# Substitutions in a nanobody designed against a RelE/StbE toxin

The target was an addiction module toxin of the RelE/StbE family, from Bacillota.

Target sequence: MTVRYTPEAIHDLQSLRDYIGKILGNPKAASRIAKLILDTCGQLKNHPQLGASVEAKTGHATDLRFVICEKWLAFYRVDENIISVARILDGRQDYLHILFGADRK

Starting nanobody (numbered sequentially, not by an antibody scheme): EVQLLESGGGEVQPGGSLRLSCAASGFTVSGEILSWYRQAPGKQREWVSVIYDDDSTRYAESVKGRFTISRDNAKNTLYLQMSSLRAEDTAVYYCAKHDISPGSLRQYWGQGTLVTVKP

Predicted starting complex, target first:
């Protein structure tokens, strides 16, 4: 199986590195967290079911799974021979709104 | 050695068109994941478009329908065709190559090319 990153996930990873490294002034933490996320997502190549189901956790109809890397969640799906990392989001933000686009009420 | 060299920027009127080029050396563009980014004055660098290893493409919402990413494997070059240009498209445009492996993201950037859309 191959691990692939969507443009949104690449942008998410770049944004968190820039925020931690540039805005918070902590480039060592930025590098460490980015490495942790990439290492964890790399494990999905051999363990595609490592993450938890988003549907099971939230009730939202979706095929997304997620892994936890400290405060960050990496959301992915398994499509045939490809593991697609869709988003990398701070677990403290409203990631359901980001993932599914609608605040219904 | 991976190198990326952007060209094709310049001044253009609103509604005009430009084609940006990114000449690659040290690797072949075929089968690579390649992107365009831009940075307007006083703003953070933002993603514009990507072409994946299977040639599928994605675009930022702000440029959908106006910009087209493509590559020419014979010329080893990535392109961004921009049309219906607006003042908000004024930025330095960068091409990028992202090598992603477990534990590592290596990014290669060009020097950028300036696009100015006159008010």
């Amino acid at each position: 199986m191959t691990v692939r990153y969507t443009p949104e996930a690449i942008h998410d990873l770049q944004s968190l590195r820039d925020y931690i490294g540039k805005i918070l002034g902590n480039p060592k933490a930025a590098s460490r967290i980015a490495k942790l996320i990439l290492d964890t997502c790399g494990q999905l190549k051999n363990h595609p079911q490592l993450g938890a189901s988003v549907e099971a956790k939230t009730g939202h109809a979706t095929d997304l799974r997620f892994v936890i890397c400290e405060k960050w969640l990496a959301f992915y799906r398994v499509d045939e021979n490809i593991i697609s990392v869709a988003r990398i989001l701070d677990g403290r933000q409203d990631y359901l709104h980001i993932l599914f686009g609608a605040d219904r009420k | 050695e991976v190198q990326l060299l952007e060209s094709g920027g310049g001044e253009v009127q609103p509604g005009g068109s430009l084609r940006l080029s990114c000449a690659a050396s040290g690797f072949t563009v075929s089968g690579e994941i390649l992107s365009w980014y831009r940075q307007a004055p006083g703003k953070q660098r933002e993603w514009v478009s990507v072409i994946y290893d299977d040639d599928s493409t994605r675009y930022a919402e702000s440029v959908k329908g106006r910009f087209t990413i493509s590559r020419d494997n014979a010329k080893n070059t990535l392109y961004l065709q921009m049309s219906s240009l607006r003042a908000e498209d004024t930025a330095v445009y960068y091409c990028a190559k992202h090598d992603i492996s477990p534990g590592s993201l290596r990014q290669y950037w060009g020097q950028g090319t300036l696009v100015t859309v006159k008010p």

No experimental measurements were used; all structures and binding effects were computational predictions.

## Round 1: I100F and Q107Y

When the binder carried I100F and Q107Y, its predicted affinity fell. In the starting CDR3, I100 packed against target Y5 and I10, and Q107 against target Q14. The variant could not be placed reliably, and neither new ring could be blamed alone. The starting design remained the incumbent.

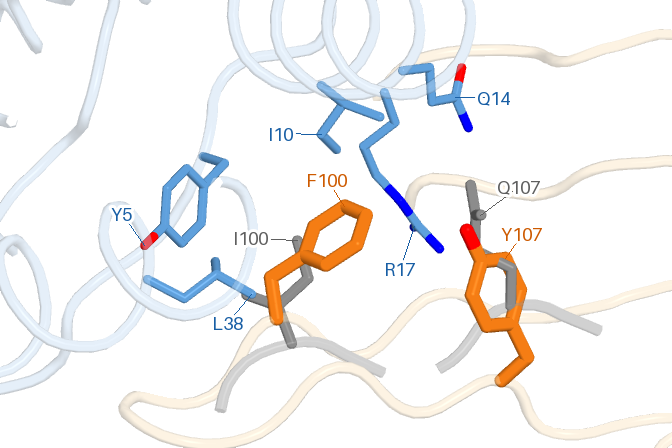
I100F and Q107Y near target Y5, I10 and Q14, with old side chains gray, new ones orange and target residues blue. Each close-up shows one of several predicted models, with close polar atoms joined by dashes; the discussion ignores those that don't recur across predictions.

## Round 2: D54Q and I100M

The D54Q and I100M variant was predicted to bind worse and was dropped. D54Q removed the CDR2 charge that paired with target R4, while I100M put a flexible chain where a branched one had met target Y5 and I10. Either could have mattered, and no dependable pose emerged.

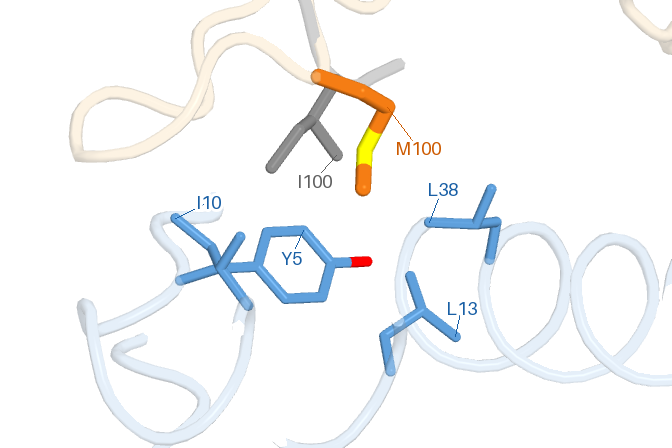
I100M beside target Y5, I10, L13 and L38.

## Round 3: Y52L

Our model estimated that Y52L diminished binding. In CDR2, Y52 lay against target R4 and hydrogen-bonded to the backbone of target Y5. The variant's placement was uncertain, but leucine has neither the ring nor the hydroxyl, which probably explained the loss.

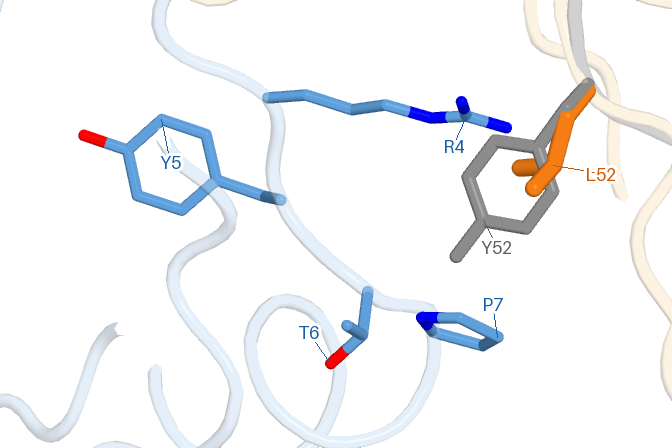
Y52L overlaid on the incumbent's pose, near target R4 and Y5.

## Round 4: G103Y and S104M

Predicted affinity following G103Y and S104M was lower. In CDR3, the G103 backbone hydrogen-bonded to target D39, and S104 only grazed target L38. The added bulk may have disturbed the loop, although no reliable structure showed how.

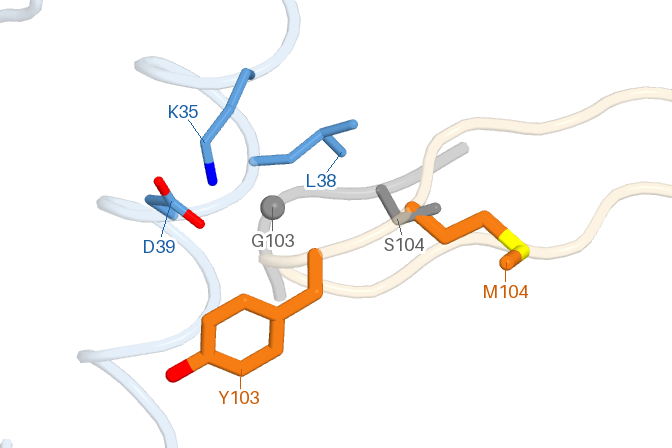
G103Y and S104M overlaid on the incumbent's pose, near target K35, L38 and D39.

## Round 5: G103D

With G103D, the binder's predicted affinity rose. The glycine's backbone hydrogen bond to target D39 gave way to a salt bridge between D103 and target K35, and binder P102 gained packing against target L38 and D39. Pairing a carboxylate with the lysine plausibly settled CDR3 against this helix. The variant became the incumbent.

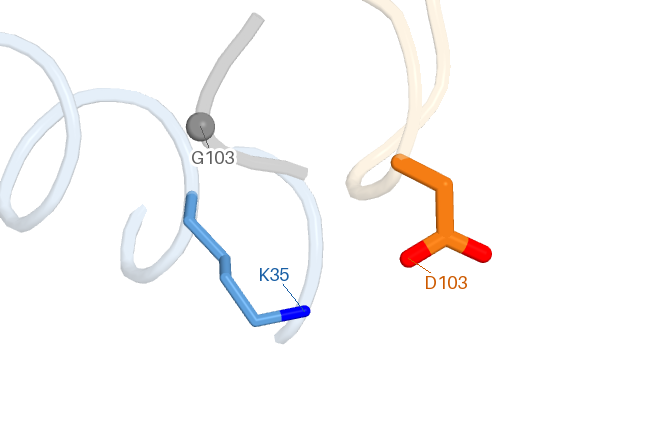
G103D and target K35, with the previous binder overlaid on the new pose.

## Round 6: S104T

The S104T variant, predicted to bind far worse, was discarded. Binder S104 had no stable contact with the target and the variant had no trustworthy pose, so contacts did not explain the result. Threonine's branching may have altered the shape of CDR3.

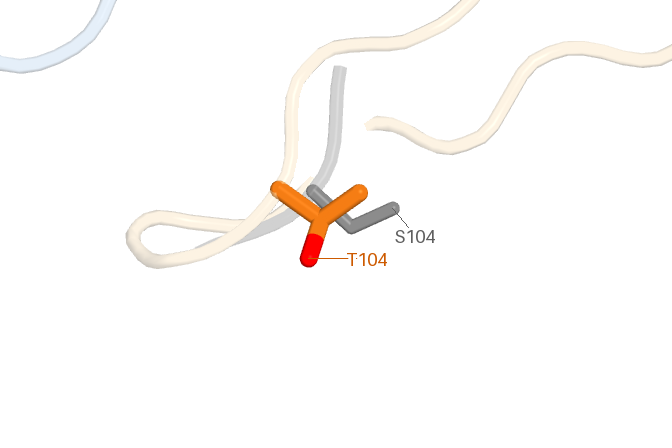
S104T, with no target residue close enough to be drawn.

## Round 7: P102G

Our model estimated that P102G weakened binding. In CDR3, P102 rested on target L38 and D39. Glycine removes the ring and frees the backbone, so both packing and rigidity may have suffered; the new contacts could not be established.

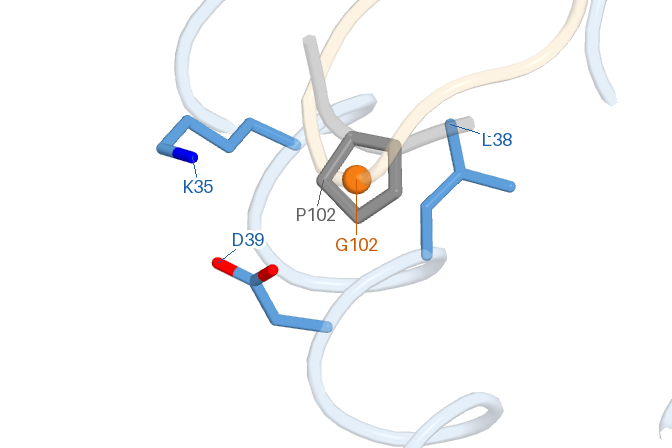
P102G overlaid on the incumbent's pose, near target K35, L38 and D39.

## Round 8: Y52Q

Computed affinity following Y52Q was far lower. Binder Y52 packed against target R4 and Y5 and hydrogen-bonded to the latter's backbone, whereas the variant found no convincing pose. Glutamine can also form hydrogen bonds, which suggested that this target strand favored tyrosine's flat ring and reach over polarity alone.

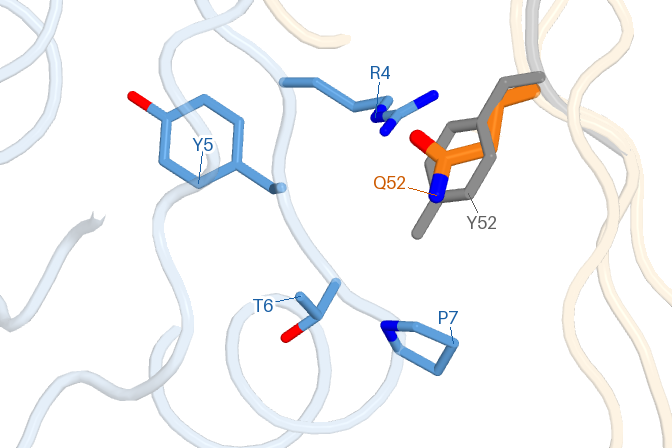
Y52Q overlaid on the incumbent's pose, near target R4 and Y5.

## Round 9: I100A

When the binder carried I100A, its predicted affinity fell sharply. Alanine was probably too short to replace isoleucine against the hydrophobic surface of target Y5 and I10, though the variant could not be positioned with confidence.

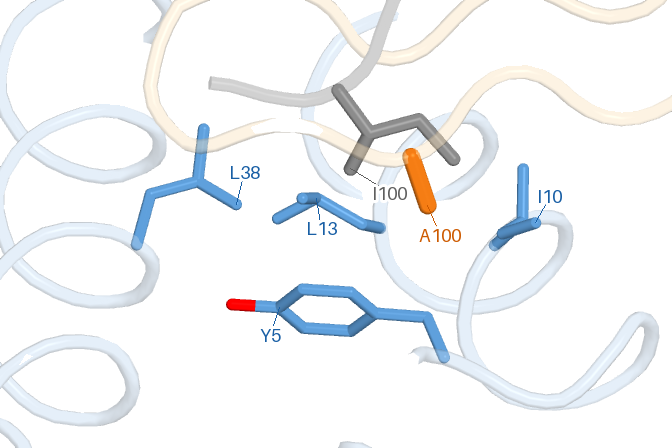
I100A beside target Y5, I10, L13 and L38.

## Round 10: R58Y and Q107F

The R58Y and Q107F variant was predicted to bind far better and became the incumbent, retaining G103D. In CDR2, R58 had only brushed target T6, P7 and E8, whereas Y58 hydrogen-bonded to target R4. In CDR3, Q107 had packed against target Q14, while F107 also reached target I10 and R17. Binder I100 additionally gained contact with target L38.

The phenyl ring plausibly covered more nonpolar surface along the helix, and tyrosine removed a positive charge near a target arginine. Their separate contributions were not resolved.

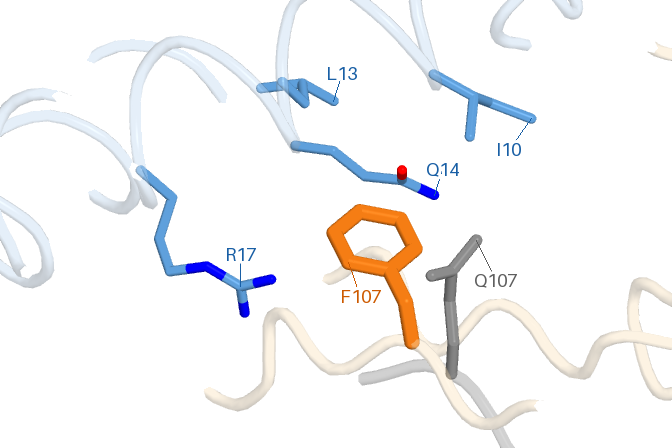
Q107F beside target I10, L13, Q14 and R17.

## Round 11: I100L

Our model estimated that I100L reduced binding. Leucine kept the packing against target Y5 and I10 but lost isoleucine's contact with target L38. Because the two side chains are equal in size, the position of the branch appeared to matter.

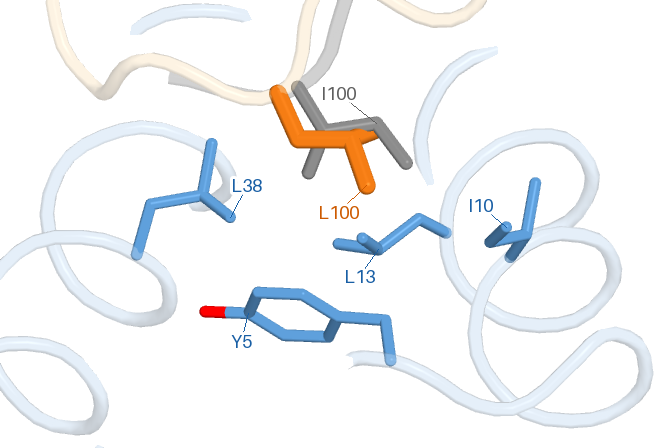
I100L beside target Y5, I10, L13 and L38.

## Round 12: I100F and F107R

Predicted affinity following I100F and F107R was much lower, and no reliable pose was found. Binder I100 had fitted against target Y5, I10 and L38, and F107 against target I10, Q14 and R17. A ring might have crowded the first site, or arginine might have been repelled by target R17 at the second.

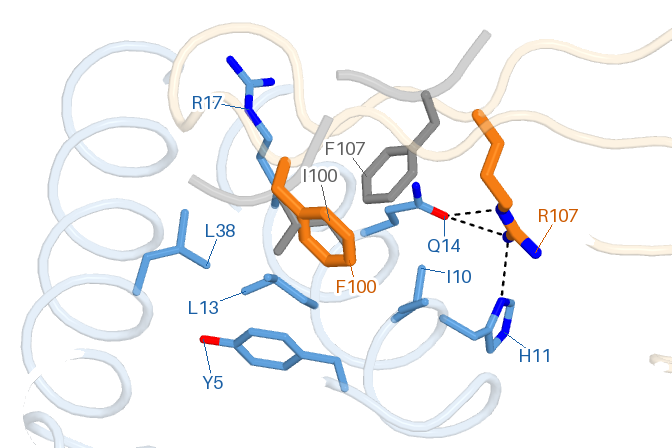
I100F and F107R near target Y5, I10, Q14, R17 and L38.

## Round 13: Y52W and P102A

With Y52W and P102A, the binder's computed affinity dropped steeply. Tryptophan put a larger ring without a hydroxyl where tyrosine had met target R4 and Y5, and alanine removed the proline ring from target L38 and D39. The pose was uncertain, and either change could have been responsible.

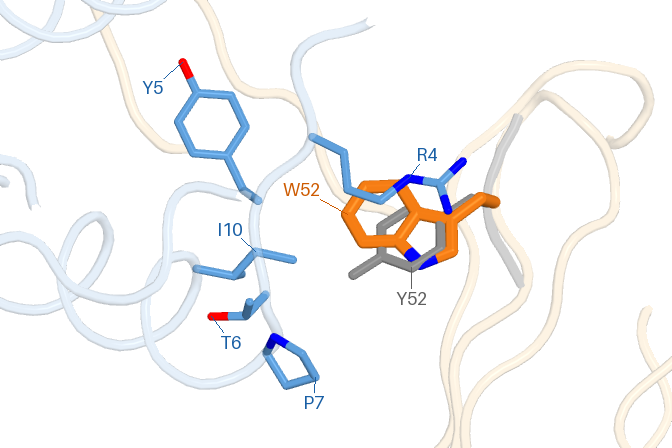
Y52W overlaid on the incumbent's pose, near target R4, Y5 and I10.

## Round 14: L105I

The L105I variant was predicted to bind far worse and was set aside. In CDR3, L105 packed against target L13, R17 and L38, and its backbone hydrogen-bonded to that arginine. Moving the branch closer to the backbone may have disrupted both kinds of contact, but no dependable structure confirmed this.

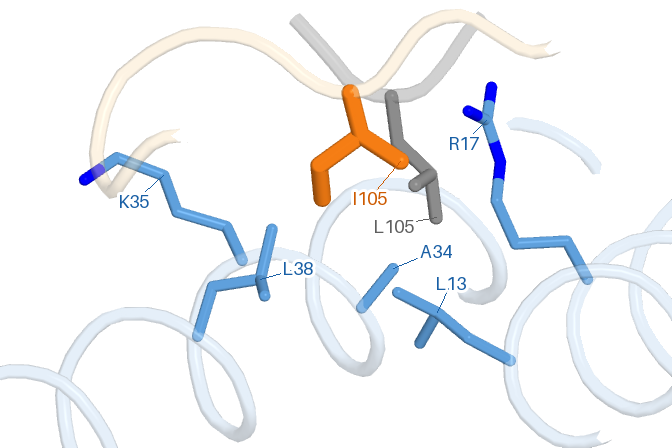
L105I beside target L13, R17, A34 and L38.

## Round 15: Y58R and F107I

Our model estimated that Y58R and F107I greatly diminished binding. The reversion to arginine removed the tyrosine that hydrogen-bonded to target R4, and isoleucine offered less surface than the ring that had spanned target I10, Q14 and R17. The variant's contacts remained undetermined, as did each substitution's share of the loss.

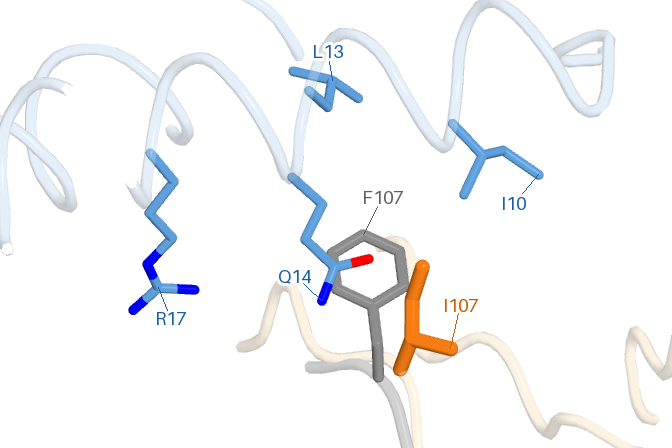
F107I beside target I10, L13, Q14 and R17.

## Round 16: H98V and I100F

Modelled affinity following H98V and I100F was far lower, with no credible pose. Both original CDR3 residues touched target I10, and I100 also met target Y5 and L38. Shrinking one and enlarging the other may have spoiled a shared fit, although neither substitution was tested alone.

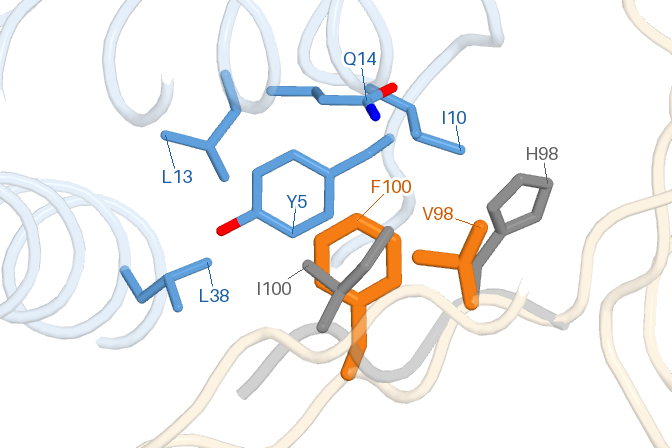
H98V and I100F near target Y5, I10, Q14 and L38.

## Round 17: P102E

When the binder carried P102E, its expected affinity fell sharply. The proline had packed against target L38 and D39. Glutamate would loosen the loop and could bring a negative charge beside that aspartate, though its actual placement was unclear.

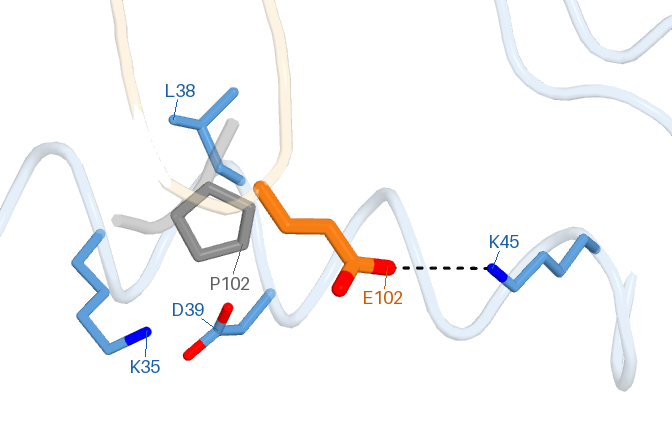
P102E beside target K35, L38, D39 and K45.

## Round 18: I100N

The I100N variant, predicted to bind much worse, was rejected. Asparagine put a polar amide where isoleucine had met target Y5, I10 and L38. No reliable pose emerged, but burying an amide against this largely nonpolar patch would probably be costly.

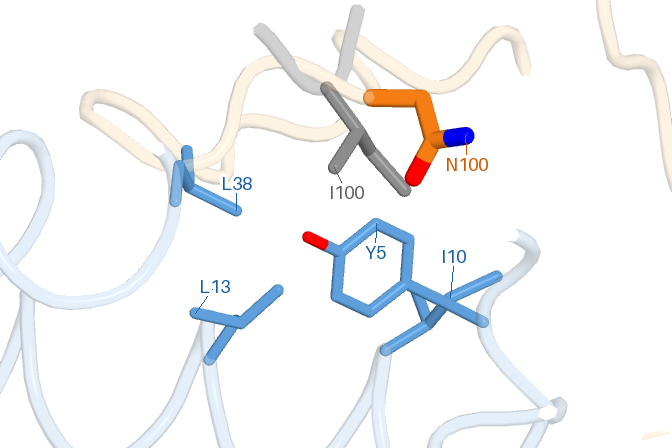
I100N overlaid on the incumbent's pose, near target Y5, I10 and L38.

## Round 19: D54Y and F107N

Our model estimated that D54Y and F107N left binding about unchanged, so the incumbent stayed. Binder Y54 packed against target T2 in place of the salt bridge to target R4, and N107 hydrogen-bonded to target Q14 in place of the ring's broader packing.

The pose also shifted. Target R4 gained a hydrogen bond with binder Y52 and packing with binder Y58, but lost its bond to binder S56. Binder I100 lost contact with target L38, and binder P102 with target D39. The new contacts may have offset the losses.

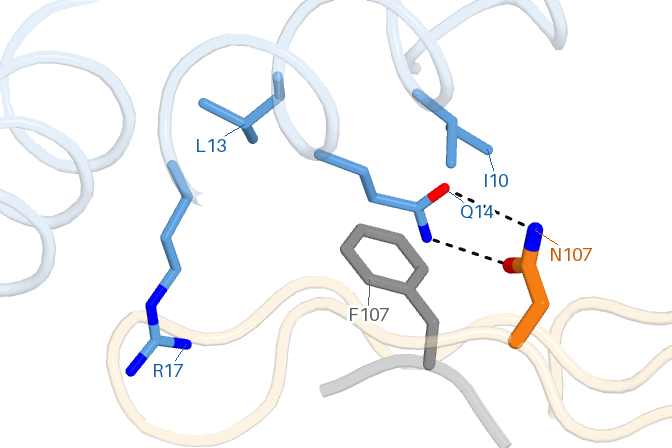
F107N beside target I10, L13, Q14 and R17.

## Final design

The best design was that of round 10, carrying R58Y, G103D and Q107F. It was predicted to bind far better than the start, and its interface was modelled with moderate confidence.

Final sequence: EVQLLESGGGEVQPGGSLRLSCAASGFTVSGEILSWYRQAPGKQREWVSVIYDDDSTYYAESVKGRFTISRDNAKNTLYLQMSSLRAEDTAVYYCAKHDISPDSLRFYWGQGTLVTVKP

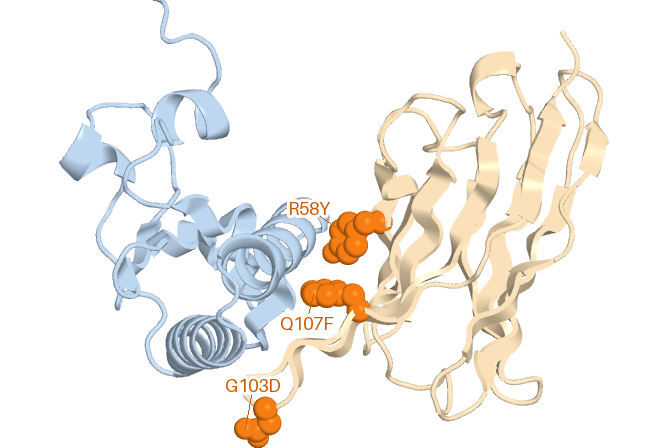
The final complex, with the target pale blue, the binder pale orange and the side chains from R58Y, G103D and Q107F as orange spheres.

## What the predictions favored

The predictions favored a closely fitted hydrophobic CDR3: isoleucine at binder position 100 against target Y5, I10 and L38, proline at 102 against target L38 and D39, and leucine at 105 against target L13, R17 and L38. Aspartate at 103 added a charge pair with target K35.

In CDR2, they favored tyrosine at 52 against the target strand, with binder D54, S56 and Y58 making polar contacts to target R4. Binder Y58 and F107 were beneficial as a pair, although Y54 with N107 was a comparable alternative to D54 with F107. Binder W47 and H98 packed against target P7 and I10, respectively, but neither was varied alone.

The predictions argued against leucine or glutamine at binder position 52, small or polar residues at 100, and glycine or glutamate at 102. Even the conservative substitutions I100L, S104T and L105I lowered predicted binding, so preserving side-chain shape in CDR3 appeared to matter alongside preserving its chemistry.